Side-chain swaps in an antibody Fv against a plasmid stabilization system protein

Target, plasmid stabilization system protein from Pirellulales: MAKVVWSEEALDWMQLIDSYLGEVSPQAAVRTLEGILQQVEMLGDHPRIGGRLPKWDPREVRSKLYGKYQIIYEVDADDGVRVLAVIHGAMDIRRMRF

Starting Fv, numbered sequentially along each chain: VH: QVQLVQSGAEVKKPGESVKVSCKASGYTLKHPNIHWVRQAPGQGLEWMGWIVLRSGKAQYNEKFKGRVTITADKSTSTAYMELSSLRSEDTAVYYCARWYFLDYYWGQGTTVTVSS VL: DIQMTQSPSSLSASVGDRVTITCKASQNIDSFLAWYQQKPGKAPKLLISSASTLASGVPSRFSGSGSGTDFTLTISSLQPEDFATYFCQQYNKYPLTFGQGTKVEIK

Structure prediction before any mutation:
Amino acid sequence: MAKVVWSEEALDWMQLIDSYLGEVSPQAAVRTLEGILQQVEMLGDHPRIGGRLPKWDPREVRSKLYGKYQIIYEVDADDGVRVLAVIHGAMDIRRMRF
Amino acid sequence: QVQLVQSGAEVKKPGESVKVSCKASGYTLKHPNIHWVRQAPGQGLEWMGWIVLRSGKAQYNEKFKGRVTITADKSTSTAYMELSSLRSEDTAVYYCARWYFLDYYWGQGTTVTVSS
Amino acid sequence: DIQMTQSPSSLSASVGDRVTITCKASQNIDSFLAWYQQKPGKAPKLLISSASTLASGVPSRFSGSGSGTDFTLTISSLQPEDFATYFCQQYNKYPLTFGQGTKVEIK
Repeated sequence: MAKVVWSEEALDWMQLIDSYLGEVSPQAAVRTLEGILQQVEMLGDHPRIGGRLPKWDPREVRSKLYGKYQIIYEVDADDGVRVLAVIHGAMDIRRMRF
Repeated sequence: QVQLVQSGAEVKKPGESVKVSCKASGYTLKHPNIHWVRQAPGQGLEWMGWIVLRSGKAQYNEKFKGRVTITADKSTSTAYMELSSLRSEDTAVYYCARWYFLDYYWGQGTTVTVSS
Repeated sequence: DIQMTQSPSSLSASVGDRVTITCKASQNIDSFLAWYQQKPGKAPKLLISSASTLASGVPSRFSGSGSGTDFTLTISSLQPEDFATYFCQQYNKYPLTFGQGTKVEIK
């Protein structure tokens, strides 16, 4: 049973998505956020299902797509998952710092 | 650890205005979006509107159009709800709430009594 | 606006009883419905989101079901701390609206 924690930045991204979608459609905001949460729950069970991002080696940073979004996360030595960001899929994550 | 702390009870006369504050504290999120809901004595809950704290953009229930103003101070993580032209039927407990994907937090409520 | 109608308005029950509360939406809200518990002098507490998802820390004796327009909250074995008022709320579209509440009282 893997632990999942959220960084402050990842929570800020989720807040931005909620705000953006919620201004128009509360159901779209809920649907999207619940979908992302379900993906993150799955990462807790299967930490390595996302593709590895070698830029941060030796840190094990991975990416999992959900719709237009990428869930960027780190797997620690105990297979715990730390969600680093939830970004729009077109952003260049190679220039980001975590 | 996460809290929404509201300002204290108010007693007002018809025609006056009331402004209720809601301060978010202990939040890992820096700019929580805030909803406002009221409950008259012995009655159900009534959604008044919400504000996106990050942008200051508010949306309102049309029932309160022209009488309610929801604002925010991003630097203090505080939302405000101002209700004008008060009537006796505006007597209620006013709640602020954060409804977010993992968390539903409510303030403690602010009792506003409108009487002559 | 989407109207939410609860039944019954109140009910009397004993500890251990199975309690069923219904909520009807005036139009299709898919599964965008929450259930809240409220005790006197307190803010509402979330029980169920998305019609059937149990909120963190809520006992498993609470369950929700339904989609579309007809929704049910069930308490499988009523406990002393469950005597409260229960509200449904839709979040399919603005304005967000609540049912009028169901008061569960001690028989």

Every structure and outcome here came from a prediction model's reading of the interface, and none was measured at the bench.

1. The first design carried light-chain Phe32Tyr, at a ring that lay against target Gln27. It ranked about level with the starting Fv, which remained the current lead. The tyrosine kept that contact and hydrogen-bonded to target Arg31, while the backbone of heavy-chain His31 bonded to target Gln15. These additions brought no evident benefit.

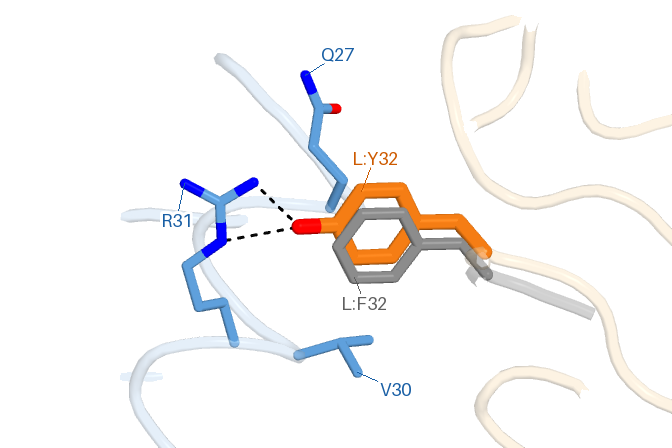
Light-chain Phe32Tyr, with the old side chain gray, the new one orange, and target Gln27, Val30 and Arg31 blue. The close-ups each come from a single predicted structure, whose polar contacts are dashed; some don't hold up in repeat predictions, and the text doesn't count them.

2. Light-chain Tyr94Phe removed the hydroxyl from a residue that hydrogen-bonded to the backbone of target Gly22 and rested on Gly22 and Pro26. Predicted affinity decreased sharply. The model could not place the Fv reliably, suggesting that the hydroxyl's bond helped anchor it.

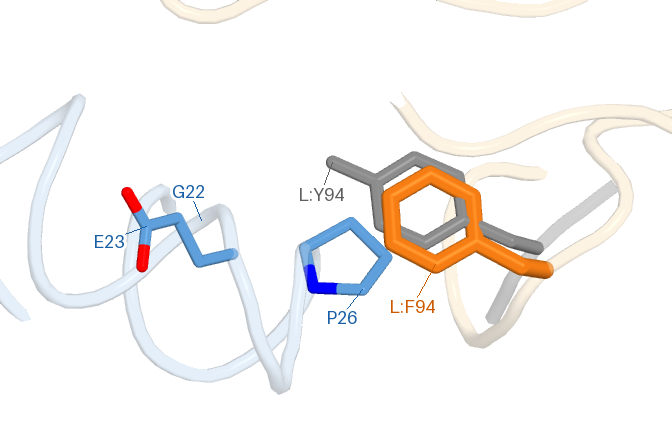
Light-chain Tyr94Phe beside target Gly22, Glu23 and Pro26.

3. Heavy-chain Arg98Lys + Leu102Gly came with light-chain Tyr94Pro. On the target, the arginine had bonded to Gln15, the leucine had touched Leu37, and the tyrosine had held Gly22 and Pro26. The design ranked far worse than the current lead. Its placement was uncertain; glycine and proline may have disturbed the loops as well as removing contacts.

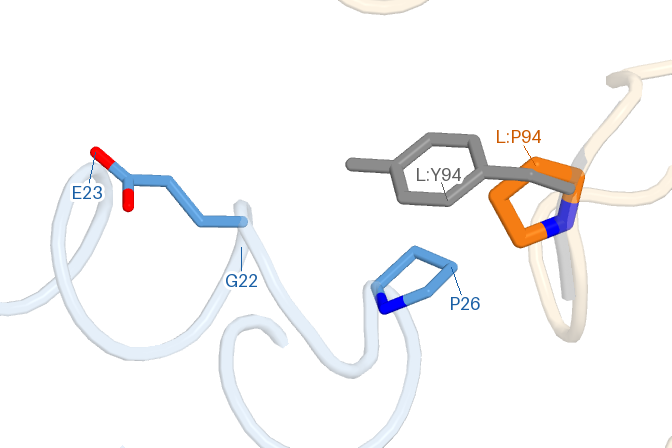
Light-chain Tyr94Pro, laid onto the earlier design's pose, near target Gly22, Glu23 and Pro26.

4. Light-chain Tyr94Ile put a branched aliphatic side chain where the ring had met target Gly22 and Pro26. This swap was predicted to weaken binding. The Fv shifted, with isoleucine against target Pro26 and Gln27 and no bond to Gly22. Heavy-chain Asn33 traded its bond to target Ser19 for one to the Asp18 backbone, and heavy-chain Gln59 lost its bond to target Glu23. The missing hydroxyl again seemed to matter, though why isoleucine cost less than phenylalanine was unclear.

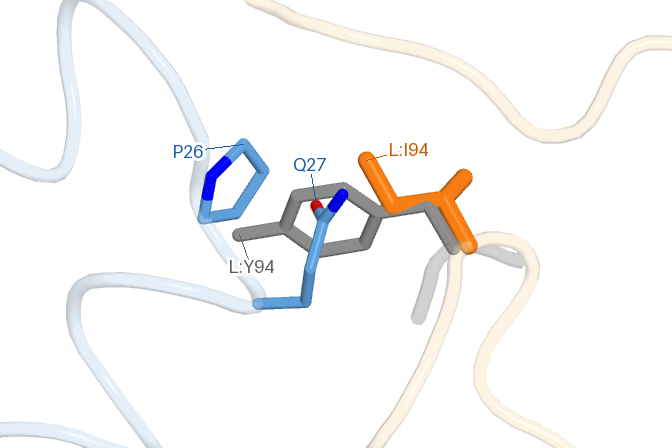
Light-chain Tyr94Ile by target Pro26 and Gln27, with the old binder laid onto the new pose.

5. Heavy-chain Trp50Leu + Val52Asp and light-chain Phe32Asp replaced residues that had touched, respectively, target Gly22, Ser19 with Glu23, and Gln27. The design underperformed badly in silico. No dependable complex emerged. Losing aromatic surface or placing a carboxylate near target Glu23 could each have contributed.

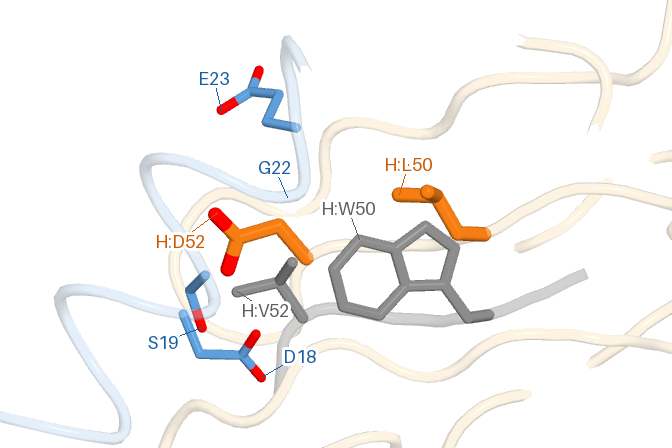
Heavy-chain Val52Asp + Trp50Leu with target Asp18, Ser19, Gly22 and Glu23.

6. Light-chain Tyr91Trp + Tyr94Ile + Leu96Ser changed the loop that had covered target Val30, Gly22 and Pro26. The Fv was predicted to bind much more weakly, and its position was unresolved. Tyr94Ile alone had cost less, so the bulkier tryptophan, the smaller serine or both probably added to the loss.

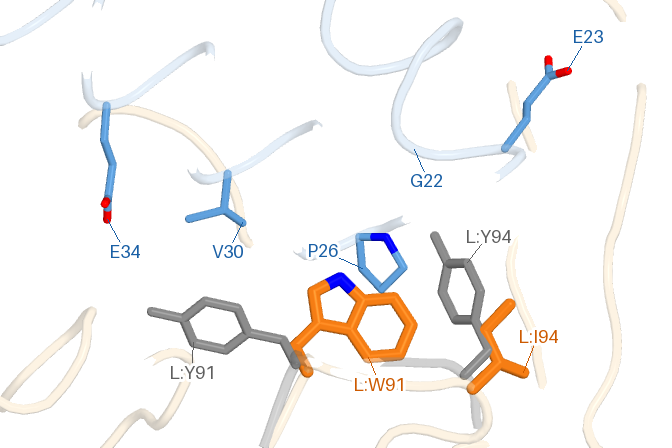
Light-chain Tyr94Ile + Tyr91Trp, laid onto the earlier design's pose, with target Gly22, Pro26, Val30 and Glu34.

7. Heavy-chain Arg98Ser + Tyr100Glu accompanied light-chain Tyr94Lys. Heavy-chain Tyr100 had bonded to the target backbone at Leu11 and Gln15 and lain along Met14, Gln15 and Asp18. The arginine had bonded to target Gln15, and the light-chain tyrosine to Gly22. Predicted affinity decreased steeply, with no trustworthy docking. Flexible charged side chains were plausibly poor substitutes for the rings.

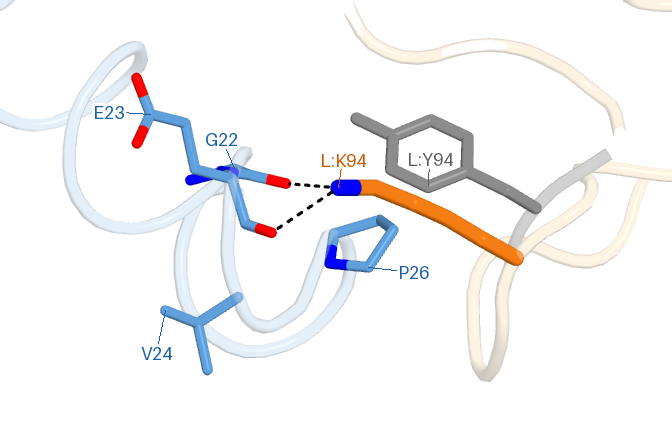
Light-chain Tyr94Lys near target Gly22, Glu23, Val24 and Pro26.

8. Heavy-chain Leu102Phe, at the contact with target Leu37, was combined with light-chain Tyr91Met + Tyr94Met, at those with target Val30, Gly22 and Pro26. This design ranked much worse and lacked a credible bound arrangement. Methionine could not reproduce the hydroxyl bond to target Gly22, one possible cause.

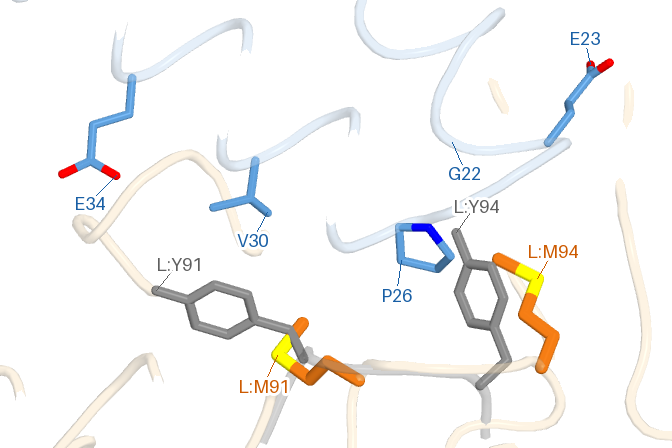
Light-chain Tyr94Met + Tyr91Met with target Gly22, Pro26, Val30 and Glu34.

9. Heavy-chain Leu29Asn made a polar residue of one that had leaned on target Leu11 and Gln15. Predicted affinity was essentially unchanged, and the swap was not kept. Asparagine only grazed target Leu11, Asp12 and Gln15, while light-chain Phe32 reached target Arg31 and light-chain Ser49 bonded to target Glu34. The leucine's packing appeared dispensable, or was offset by those gains.

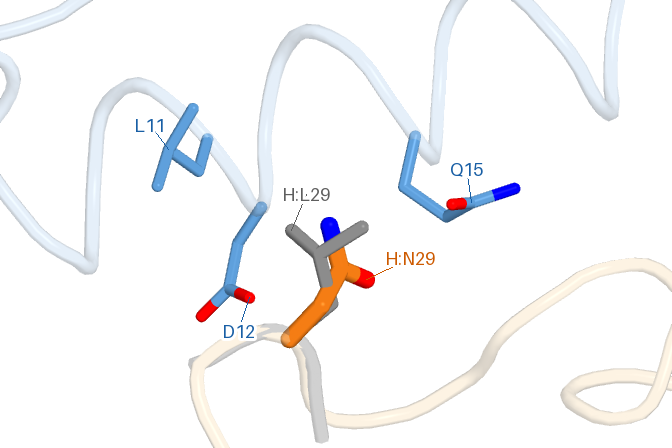
Heavy-chain Leu29Asn beside target Leu11, Asp12 and Gln15.

10. Heavy-chain Phe101Ile + Leu102Ile altered the pair covering target Leu11, Met14, Leu33 and Leu37, and light-chain Tyr94Phe altered the partner of target Gly22. The combination was predicted to weaken binding greatly, and gave no reliable structure. Tyr94Phe had done as much alone, so the isoleucines could not be judged.

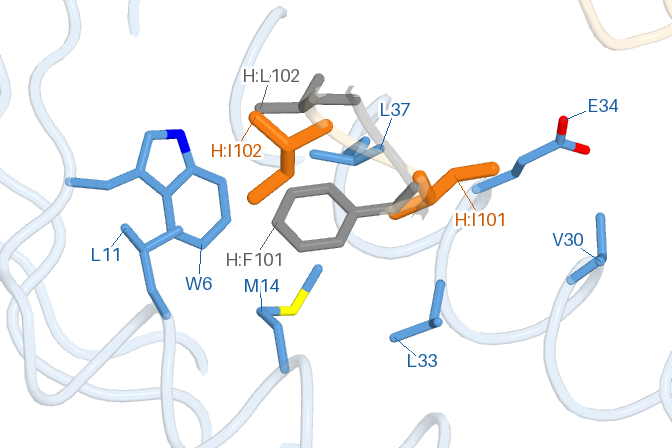
Heavy-chain Phe101Ile + Leu102Ile among target Trp6, Leu11, Met14, Leu33 and Leu37.

11. Heavy-chain Leu29Thr + Tyr100Phe changed residues around target Leu11 and Gln15, alongside light-chain Tyr94Val at target Gly22 and Pro26. The design underperformed the current lead in silico by a wide margin. Its contacts were uncertain, but the earlier single swaps pointed to the loss of light-chain Tyr94.

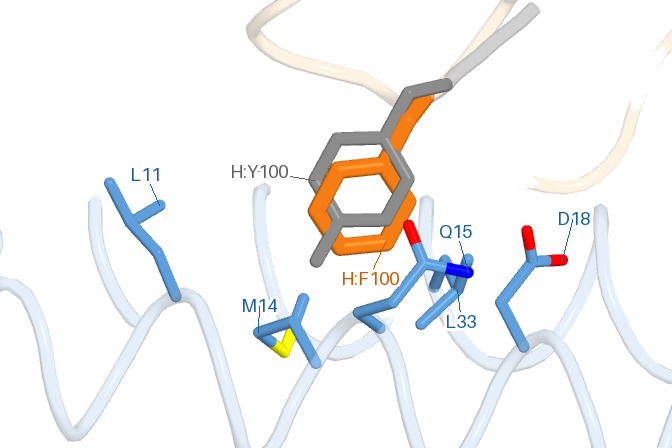
Heavy-chain Tyr100Phe with target Leu11, Met14, Gln15, Asp18 and Leu33.

12. Heavy-chain Leu29Gln joined light-chain Phe32Glu + Tyr94His. The old residues had met target Leu11 and Gln15, Gln27, and Gly22 and Pro26, respectively. Predicted affinity decreased greatly, and the model settled on no clear complex. Histidine can donate a hydrogen bond but may have been too short to replace tyrosine; its effect was not isolated.

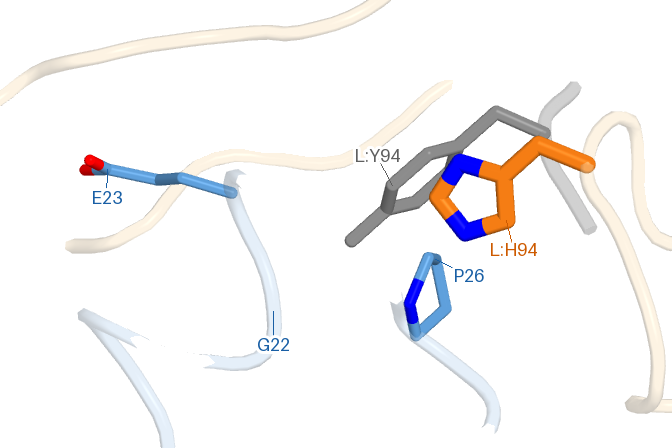
Light-chain Tyr94His facing target Gly22, Glu23 and Pro26.

13. Heavy-chain Leu29Ser was paired with light-chain Tyr91Lys + Asn92Asp. On the target, the leucine had touched Leu11 and Gln15, the tyrosine had touched Val30, and the asparagine had skimmed Pro26 and Gln27. The design ranked better and became the current lead. Serine sat against target Asp12 and Gln15, while both light-chain residues hydrogen-bonded to target Gln27, the lysine backbone to backbone. Heavy-chain Tyr27 and Arg54 also reached target Glu8 and Leu16, and light-chain Phe32 reached target Arg31. A closer fit around Gln27 may have helped, though no single swap could be credited.

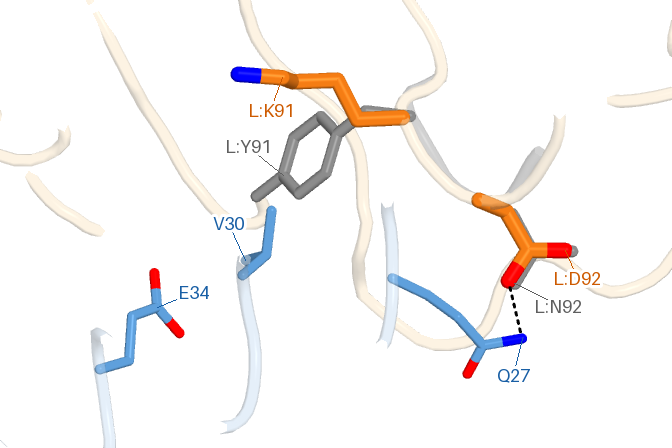
Light-chain Tyr91Lys + Asn92Asp with target Gln27, Val30 and Glu34.

14. Heavy-chain Tyr100Lys came with light-chain Ser31Asp + Tyr94Phe. In the current lead, the heavy-chain tyrosine rested on target Gln15, the serine had no consistent partner, and the light-chain tyrosine still bonded to target Gly22. This Fv was predicted to bind far more weakly and could not be placed with confidence. Removing the bond to Gly22 may again have been enough.

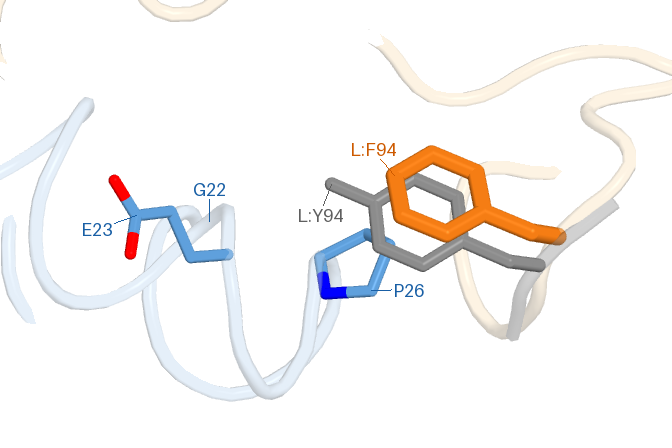
Light-chain Tyr94Phe next to target Gly22, Glu23 and Pro26.

15. Heavy-chain Tyr100Phe, at target Gln15, was combined with light-chain Phe32Tyr + Asp92Asn. The old phenylalanine had covered target Gln27, Val30 and Arg31, and the aspartate had bonded to Gln27. The design outperformed the current lead in silico and replaced it. Heavy-chain Phe100 nestled against target Met14, Gln15, Asp18 and Leu33. Light-chain Tyr32 kept its predecessor's contacts, and the restored Asn92 only brushed target Pro26 and Gln27. A ring without a hydroxyl may have suited the partly nonpolar surface near target Met14, although the swaps were not separated.

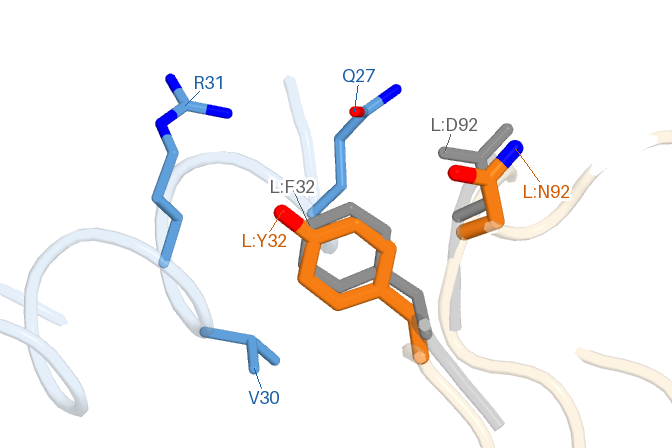
Light-chain Phe32Tyr + Asp92Asn beside target Gln27, Val30 and Arg31.

16. Heavy-chain Lys30Tyr + Arg98Tyr and light-chain Tyr94Leu replaced residues bonded to target Asp12, Gln15 and Gly22, respectively, the lysine through its backbone. The design ranked far worse, with no convincing placement. Losing the arginine's and tyrosine's side-chain bonds was a plausible cause.

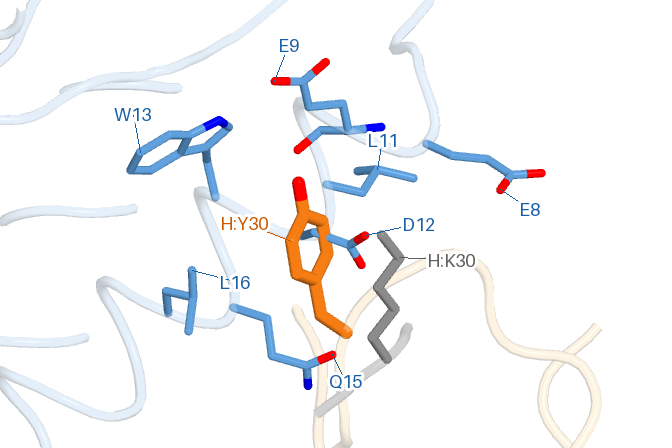
Heavy-chain Lys30Tyr, laid onto the earlier design's pose, near target Glu8, Asp12, Gln15 and Leu16.

17. Heavy-chain Phe101Val shrank a side chain that had pressed on target Leu33 and Leu37. The swap was predicted to strengthen binding and was kept. Valine touched target Leu33 and Glu34 and gave up Leu37. A compact hydrophobic residue may have fitted more easily beside heavy-chain Phe100, but the contacts alone did not explain the gain.

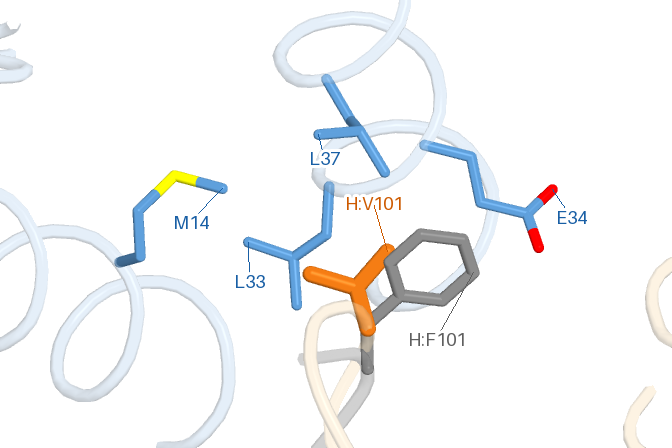
Heavy-chain Phe101Val with target Met14, Leu33, Glu34 and Leu37.

Design 17 was the best overall and ranked far better than the start, with a moderately confident predicted interface. It carried heavy-chain Leu29Ser + Tyr100Phe + Phe101Val and light-chain Phe32Tyr + Tyr91Lys.

Final Fv: VH: QVQLVQSGAEVKKPGESVKVSCKASGYTSKHPNIHWVRQAPGQGLEWMGWIVLRSGKAQYNEKFKGRVTITADKSTSTAYMELSSLRSEDTAVYYCARWFVLDYYWGQGTTVTVSS VL: DIQMTQSPSSLSASVGDRVTITCKASQNIDSYLAWYQQKPGKAPKLLISSASTLASGVPSRFSGSGSGTDFTLTISSLQPEDFATYFCQQKNKYPLTFGQGTKVEIK

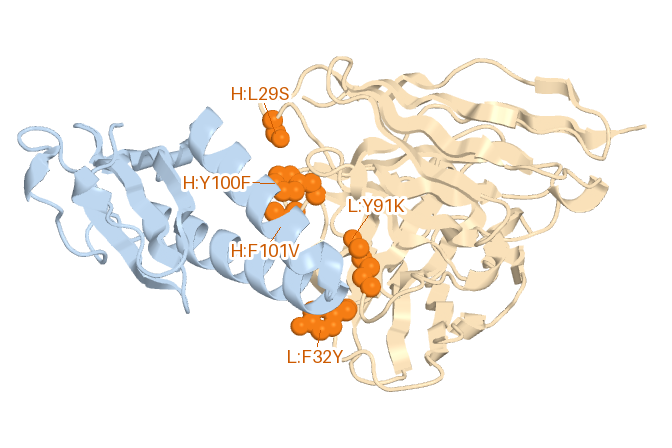
The whole final complex, target pale blue and binder pale orange, with side chains that differ from the start as orange spheres.

On this mostly helical site, the predictions most clearly favored tyrosine at light-chain 94, bonding to the backbone of target Gly22 and covering Pro26. They favored hydrophobic side chains at heavy-chain 100 to 102: phenylalanine by target Met14, a small valine by Leu33, and leucine by Trp6 and Leu37. Only the valine's benefit was isolated. Heavy-chain 29 tolerated a polar residue, and light-chain 91 did not need a ring.

Around this patch, the favored design hydrogen-bonded heavy-chain Arg98, Asn33 and Gln59 to target Gln15, Ser19 and Glu23, and light-chain Lys91, Tyr32 and Ser50 to target Gln27, Arg31 and Glu34. The predictions disfavored every design that replaced light-chain Tyr94. More tentatively, since those swaps came only in combinations, they argued against charges at heavy-chain 52 and 100 or light-chain 32, and against giving up heavy-chain Trp50 or Arg98.